# Swapping side chains in an antibody Fv against an Hpt domain

The starting design is an antibody Fv, with a heavy chain (HC) and a light chain (LC), set against a mostly helical face of an Hpt domain-containing protein from Desulfovibrio. All structures and binding effects here are computed, not measured, and may be mistaken.

Target: MHEPITTAWMEEMTVKRPALVARMFAVFLEEEPKRLEAVRKALADGDAETLRFLAHSLKGASAALGAEILRGHCLALEQAAGSGDLTTAPACLLDLERELDRVFGFMRGHLDRAATA

Starting design: VH: DVQLQESGPSLVKPSQTLSLTCSVTGDSSSLHFGSWIRKFPGNRLEYMGYVFFNDHTEYNPSLKSRISITRDTSKNQYYLDLNSVTTEDTATYYCANIILDYWGQGTLVTVSA VL: DIVLTQSPATLSVTPGNSVSLSCRASQSVRNHLHWYQQKSHESPRLLIKAASKLESGIPSRFSGSGSGTDFTLSINSVETEDFGMYFCQQDKTELLTFGGGTKLEIK

Co-folded model of the target and the binder:
């Protein structure tokens, strides 16, 4: 089983700046559902340029948080949009959505434990 | 390792905009988000604000009307713009990573007519 | 805003002696309190994170204690390279704040 956020990232960040980790997770949980909605709309509209931009942005956020599996799915979607191949983009988005749900659950679990400590 | 370096003018006239750049080098896959901190004469440190992913920013309320922190990830750079400066903005300005464990060398900016 | 009050403002010490520096928060920051050292003409250096955890590469003569509102940085057997400014910093709230600093100087 592969963690949604790498153990290495979590160990380093929760030791050095435990309060900042909570802030970063809260911002991600607040903002990325909005980005996902925009991704869905761009795909439905056939707007490859916007789709590529949004996937690129989520890829950057994923990298910043050590969410390497999510980053990989964001890269795949970015590449499909960049090549104009919107026939493979729905499958890429499905993979991205599944992994994003795992990341959200991980982050909420962390924040819940931090709130009761 | 991450290395940060401030650059920009060392002298700014009152009422002008102070503009500084933080250049980040080292591990390009790591978190390269910007914090700005300044140290006044007399050794008081003031956290000015930060920017991280999704261009999320938080600013010190005392500066909120005058400050802008931005980033350009393609250049691994963060920027500070401080508008309408006065002599009270004379300080050593530091950029640091968002968790404050790597700091630039600092650059002294003097605001003087 | 959380105000961090450091005392004393200046501490004169003979090398070899031990010292304690105080930081008080205006409201609880739990363990979200960090200590920095800044020597003349250098950038701040992180010493202690999360109230009591020694940063890698920092000598073991440094230690931190406290939680909530009262925190202490201790230096056992001060060495000549330890003189300079010491700041506490909190990250419990959105606005990060620093204490006013304690200058550690040779007696």
């Amino acid at each position: 089983m592969h963690e949604p956020i790498t153990t290495a990232w979590m160990e380093e960040m929760t030791v050095k700046r435990p309060a900042l980790v909570a802030r970063m997770f809260a911002v991600f949980l607040e903002e990325e559902p909005k980005r996902l909605e925009a991704v869905r709309k761009a795909l439905a509209d056939g707007d490859a340029e916007t789709l590529r931009f949004l996937a690129h942005s989520l890829k950057g956020a994923s990298a910043a948080l050590g969410a390497e599996i999510l980053r990989g799915h964001c890269l795949a979607l970015e590449q499909a949009a960049g090549s104009g191949d919107l026939t493979t983009a729905p499958a890429c988005l499905l993979d991205l959505e599944r992994e994003l749900d795992r990341v959200f659950g991980f982050m909420r679990g962390h924040l819940d434990r931090a709130a009761t400590a | 390792d991450v290395q940060l370096q401030e650059s920009g003018p060392s002298l700014v006239k009152p009422s002008q905009t102070l503009s500084l750049t933080c250049s980040v080098t080292g591990d390009s896959s790591s978190l390269h988000f910007g914090s700005w901190i300044r140290k006044f004469p007399g050794n008081r440190l003031e956290y000015m604000g930060y920017v991280f992913f999704n261009d999320h920013t938080e600013y010190n309320p005392s500066l909120k009307s005058r400050i802008s922190i931005t980033r350009d990830t393609s250049k691994n750079q963060y920027y500070l713009d401080l508008n309408s400066v006065t002599t009270e903005d004379t300080a050593t300005y530091y950029c640091a990573n968002i968790i404050l464990d790597y700091w630039g060398q600092g650059t002294l900016v003097t605001v003087s007519a | 805003d959380i105000v961090l009050t450091q005392s004393p403002a200046t501490l004169s010490v003979t090398p070899g002696n031990s010292v304690s520096l105080s930081c008080r928060a205006s409201q609880s920051v739990r363990n979200h309190l960090h200590w920095y050292q800044q020597k003349s003409h250098e950038s701040p250096r992180l010493l202690i994170k999360a109230a009591s955890k020694l940063e890698s590469g920092i000598p073991s003569r440094f230690s931190g204690s406290g939680s909530g509102t009262d925190f202490t940085l201790s230096i056992n057997s001060v060495e000549t390279e330890d003189f300079g400014m010491y700041f506490c910093q909190q990250d419990k709230t959105e606005l990060l704040t620093f204490g006013g600093g304690t200058k550690l100087e040779i007696k």

Numbering runs sequentially along each chain, without an antibody scheme. Binder residues carry HC or LC, and unprefixed residues belong to the target.

HC F53, in CDR-H2, lies on a hydrophobic patch formed by M24, V27, F28, A61 and L65, while HC N54 hydrogen-bonds to E32 and R35. CDR-H3 meets M13, K16, R17 and L20, and the LC reaches from V15 to R23.

Each round modifies the parent sequence, meaning the best design so far.

## Round 1: HC F52I

Taken on its own, HC F52I appears to favor binding in the prediction. The phenylalanine rests on V27, whereas the smaller, branched isoleucine meets M24. Nearby, HC N54 gains a hydrogen bond to E31 and HC H56 reaches R23, although HC I99 and LC Y36 lose hydrogen bonds to R17. A better-seated CDR-H2 may outweigh those losses. This variant becomes the parent sequence.

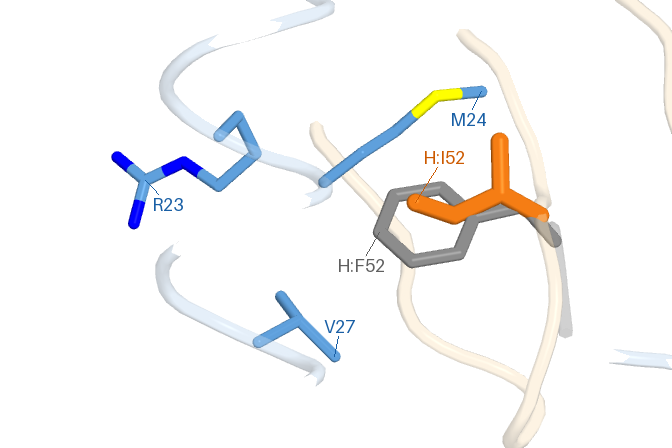
HC F52I beside R23, M24 and V27, with the old side chain gray, the new one orange and target residues blue. Throughout, dashed lines are the polar contacts of just the one model drawn; only those that persist from model to model count as bonds in the text.

## Round 2: HC E58D and HC I98L

With HC E58D and HC I98L, predicted engagement with the target likely fades. Leucine preserves the contact with L20 and the backbone hydrogen bond to R17. Aspartate, one carbon shorter than glutamate, loses the salt bridge to R23. Insufficient reach is a plausible cause, but neither swap is tested alone. Both are dropped.

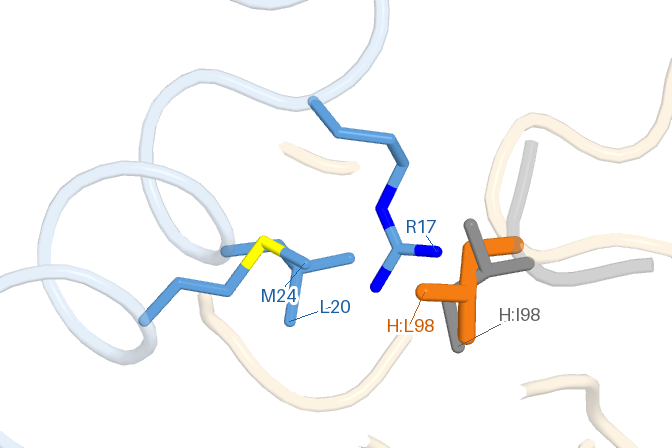
HC I98L with target residues R17, L20 and M24.

## Round 3: HC D101G

The HC D101G variant is expected to bind far more weakly than the parent sequence. Although close to the like-charged E12, this CDR-H3 aspartate forms a salt bridge with K16. Glycine makes no lasting contact, and the binder shifts, pulling HC F33 off A64 and HC I52 off M24. Lost charge pairing and a looser loop could both contribute. The aspartate stays.

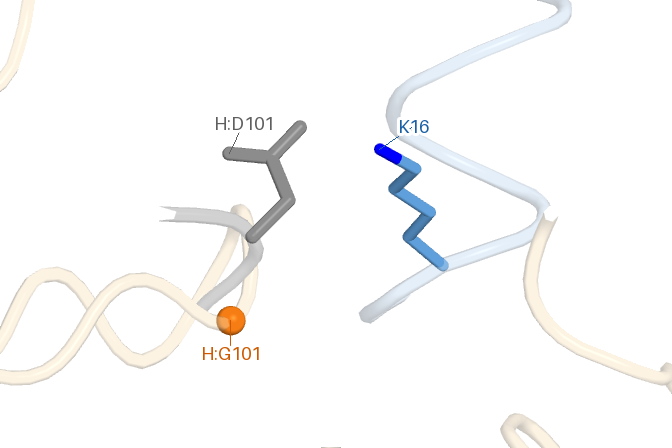
HC D101G with target residue K16.

## Round 4: HC F53L and HC N54G

The bottom line on HC F53L with HC N54G is much poorer predicted binding. Leucine retains M24 and F28 but gives up the ring's contacts with V27, A61, A64 and L65. Glycine loses the hydrogen bonds to E31, E32 and R35. Stripping hydrophobic and polar contacts together probably explains the large drop, and the pair is discarded.

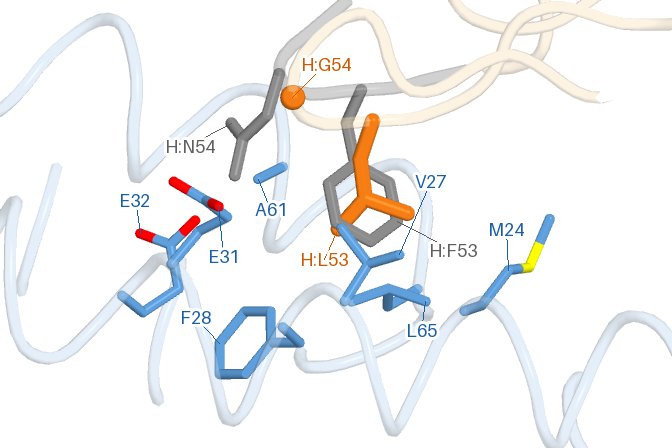
HC F53L and HC N54G amid M24, V27, F28, E31, E32, A61 and L65.

## Round 5: HC Y50V and HC F53Y

Relative to the parent sequence, HC Y50V with HC F53Y seems to disfavor the modelled complex. Valine no longer reaches L20. The new tyrosine hydrogen-bonds to the F28 backbone but lets go of M24 and A64. Further hydrogen bonds appear elsewhere, yet apparently do not repay the lost nonpolar contact. Neither swap is kept.

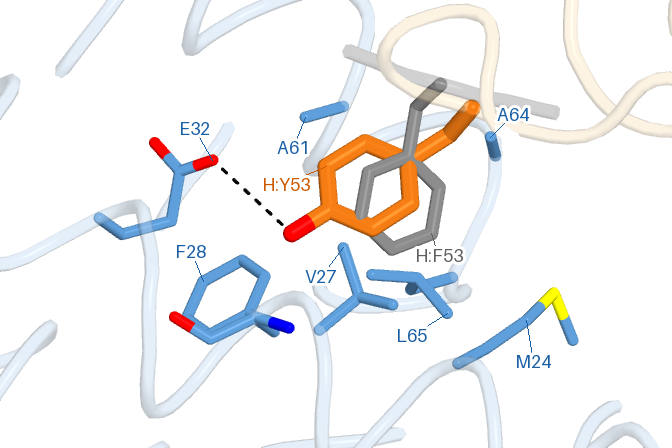
HC F53Y among M24, V27, F28, E32, A61, A64 and L65.

## Round 6: HC F53R and LC T93I

Taken together, HC F53R and LC T93I appear to strongly disfavor binding in the model. Arginine pairs with E32 and hydrogen-bonds to S57, but approaches the positive R35 and keeps only A61 of the hydrophobic patch. The LC swap removes just a glancing contact with A19. Uncovering the patch is the likelier cause, though this round cannot isolate it. The parent sequence stands.

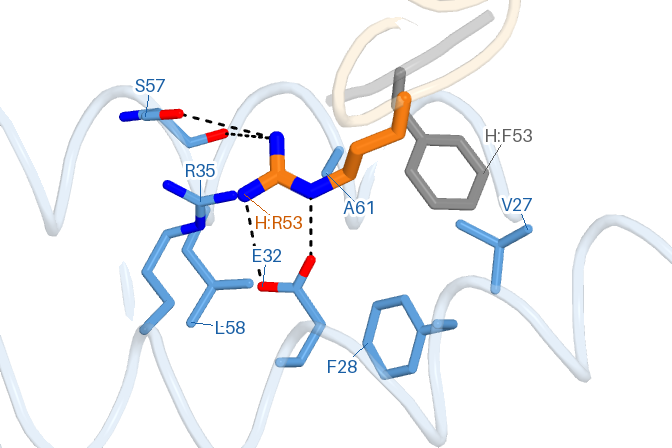
HC F53R with V27, F28, E32, R35, S57, L58 and A61.

## Round 7: HC Y50E and HC H56T

With HC Y50E and HC H56T, modelled engagement likely weakens. Glutamate trades the tyrosine's contact with L20 for a salt bridge to R17. Threonine only grazes R23 and V27, where histidine rests against both, and HC N54 loses E31. The new charge pair seemingly cannot compensate for the two missing rings, and both swaps are set aside.

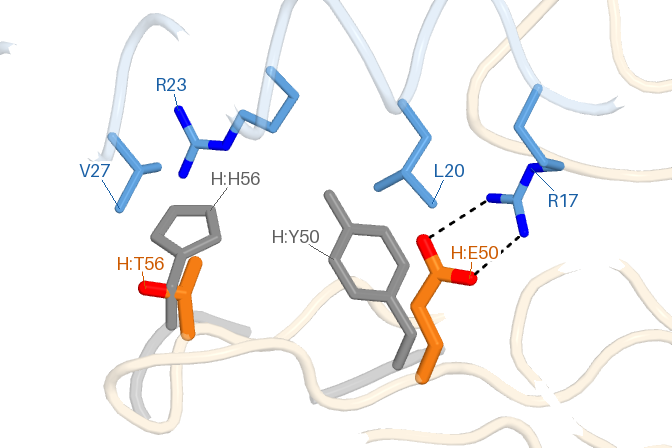
HC Y50E and HC H56T near R17, L20, R23 and V27.

## Round 8: LC H32Y

The LC H32Y variant is expected to bind on par with the parent sequence. Either ring in this CDR-L1 position leans on P18, so the larger tyrosine appears to do the same job. The swap is not adopted in this round.

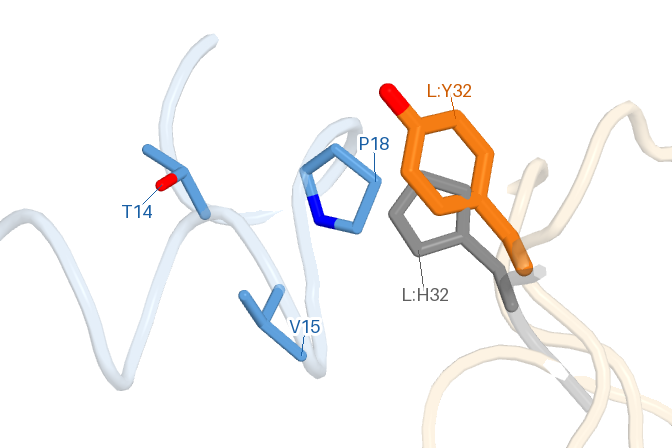
LC H32Y with target residues T14, V15 and P18.

## Round 9: HC L31G

The bottom line on HC L31G is that predicted binding is essentially unaffected. Neither residue makes lasting contact with the target, so there is probably little to lose, even within CDR-H1. Leucine stays.

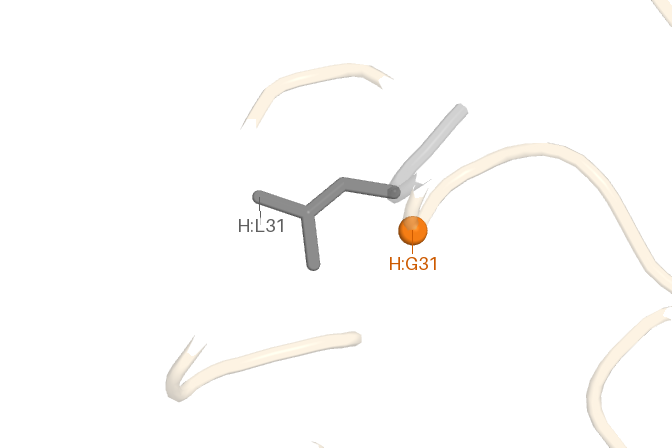
HC L31G, with no target residue near enough to draw.

## Round 10: HC I99T

Relative to the parent sequence, HC I99T is predicted to favor complex formation. Threonine keeps M13 and K16 but releases R17, while LC K49 regains a contact with V15 that it lost in round 1. A smaller, more polar side chain may suit these charged surroundings, though the contacts do not clearly explain the gain. The swap is carried forward.

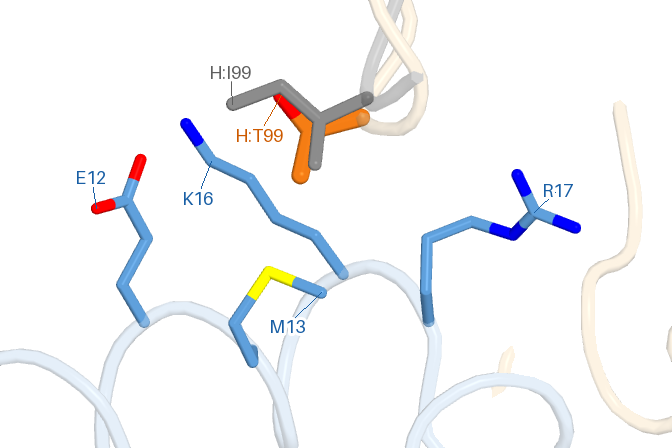
HC I99T beside E12, M13, K16 and R17.

## Round 11: LC K53Q

By itself, LC K53Q appears neutral for predicted binding. Lysine merely brushes V15, and glutamine settles against it. That modest extra contact from CDR-L2 seems to count for little, and the parent sequence keeps lysine.

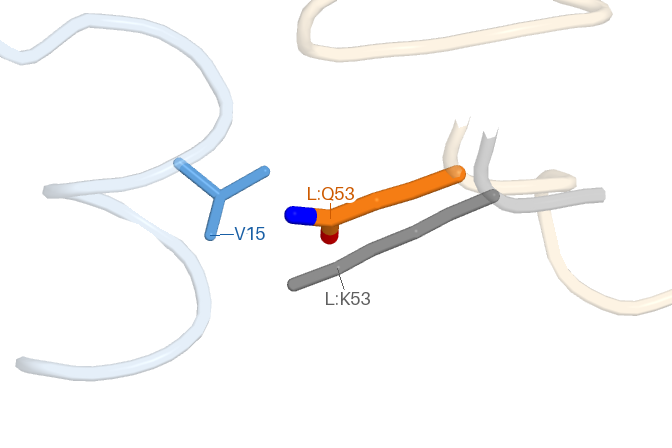
LC K53Q with target residue V15.

## Round 12: LC H32Y and LC E94L

With LC H32Y and LC E94L, computed engagement likely intensifies. Tyrosine again rests on P18. In CDR-L3, leucine gives up the glutamate's salt bridge to R23, contact with A19 and backbone hydrogen bond to R17, and lies against L20 and R23. LC H34 and LC L46 also close in on K16.

Since LC H32Y alone is neutral on an earlier parent sequence, the leucine probably matters more, perhaps by covering the nonpolar L20, though the swaps may cooperate. Both join the parent sequence.

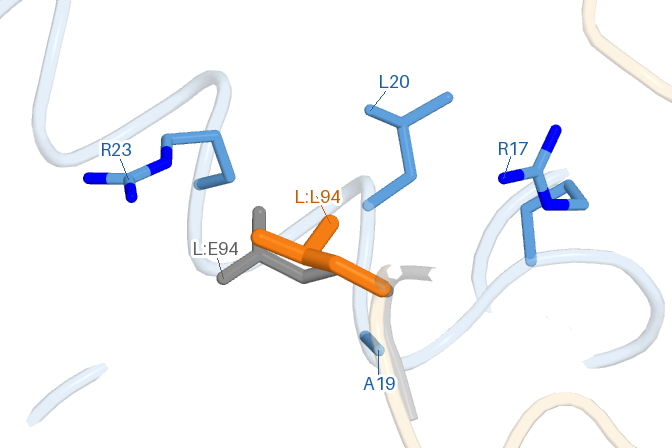
LC E94L among R17, A19, L20 and R23.

## Round 13: HC F53W and LC L94I

The variant with HC F53W and LC L94I will presumably match the parent sequence in predicted binding. Tryptophan covers the hydrophobic patch except V27 and hydrogen-bonds to E32, while HC N54 loses its bonds to E31 and E32. Isoleucine keeps R23 and exchanges L20 for A19. Gains and losses may cancel, and neither swap is retained.

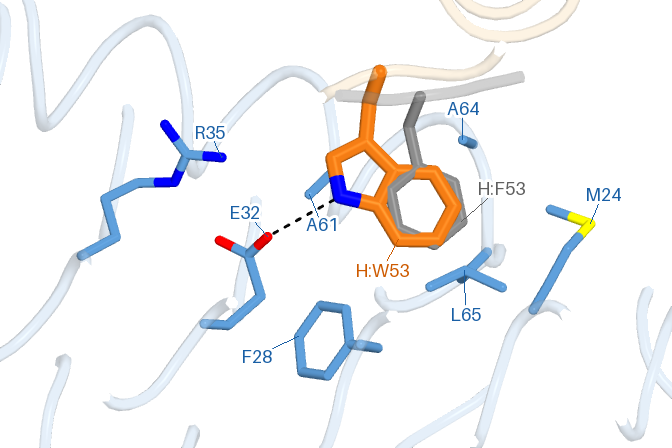
HC F53W with M24, F28, E32, R35, A61, A64 and L65.

## Round 14: HC F53L and HC N54Q

For HC F53L with HC N54Q, the bottom line is poorer predicted binding. Leucine reaches M24, V27 and F28 but not A61, A64 or L65. Glutamine touches E31 and keeps the hydrogen bonds to E32 and R35, while HC E58 loses its salt bridge to R23. The surviving bonds may explain why the drop is milder than in round 4, although the parent sequences differ. The pair is dropped.

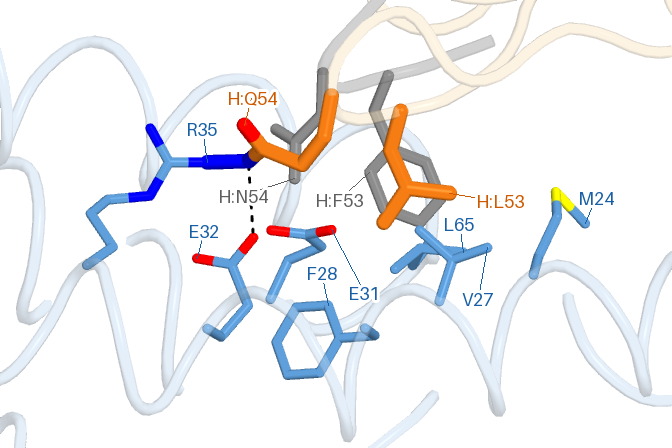
HC F53L and HC N54Q near M24, V27, F28, E31, E32, R35 and L65.

## Round 15: LC D91S

Relative to the parent sequence, LC D91S seems to leave modelled complex formation about unchanged. Aspartate forms a salt bridge with R17, touches P18 and hydrogen-bonds to the A19 backbone. Serine instead bonds to the backbone of K16, which LC H34 and LC L46 release. The contacts do not explain why this costs so little. Aspartate stays.

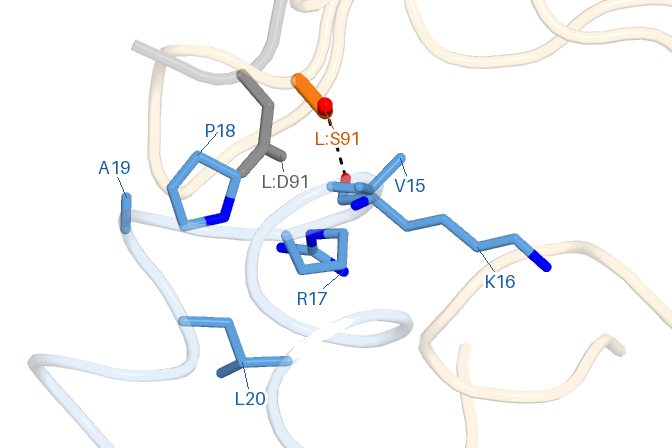
LC D91S alongside target residues V15 through L20.

## The resulting design

The best design is the round 12 variant, carrying HC F52I, HC I99T, LC H32Y and LC E94L. It is predicted to bind far better than the starting design, and its interface is modelled with confidence.

Final design: VH: DVQLQESGPSLVKPSQTLSLTCSVTGDSSSLHFGSWIRKFPGNRLEYMGYVIFNDHTEYNPSLKSRISITRDTSKNQYYLDLNSVTTEDTATYYCANITLDYWGQGTLVTVSA VL: DIVLTQSPATLSVTPGNSVSLSCRASQSVRNYLHWYQQKSHESPRLLIKAASKLESGIPSRFSGSGSGTDFTLSINSVETEDFGMYFCQQDKTLLLTFGGGTKLEIK

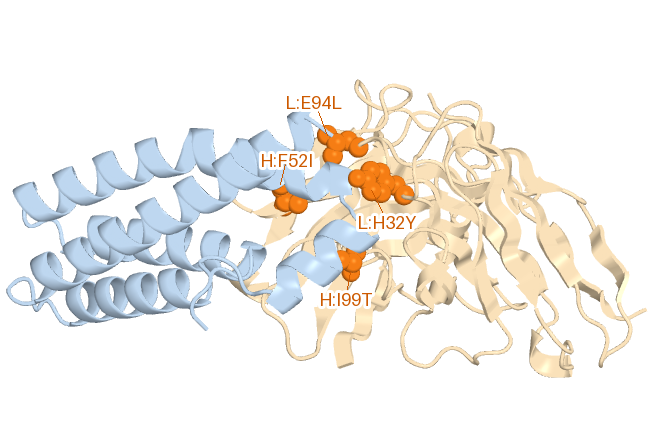
The whole final complex, with the target pale blue, the binder pale orange and side chains that differ from the start as orange spheres.

## What this target wants from a binder

The predictions favor a large, nonpolar aromatic at HC position 53, spanning the patch of M24, V27, F28, A61, A64 and L65. Phenylalanine covers it all, and tryptophan seems tolerated. Variants with leucine, tyrosine or arginine fare worse, though each carries a second swap. Around this ring, the favored residues are isoleucine at HC position 52 and asparagine at HC position 54, which bonds to the charged rim of E31, E32 and R35.

The target's basic residues appear to reward acids selectively. HC D101, facing K16, has the clearest support, and HC E58 seems to need its length to reach R23. By contrast, LC D91 can give way to serine, and a branched hydrophobe is favored over glutamate at LC position 94, at least alongside LC Y32. Beside M13 and K16, HC position 99 does better with a small, polar threonine.

The swaps tried alone at HC position 31 and LC positions 32 and 53 matter little. The predictions argue against putting glycine in place of the polar anchors, adding charge over the hydrophobic patch, or trimming the CDR-H2 rings that cover L20 and V27.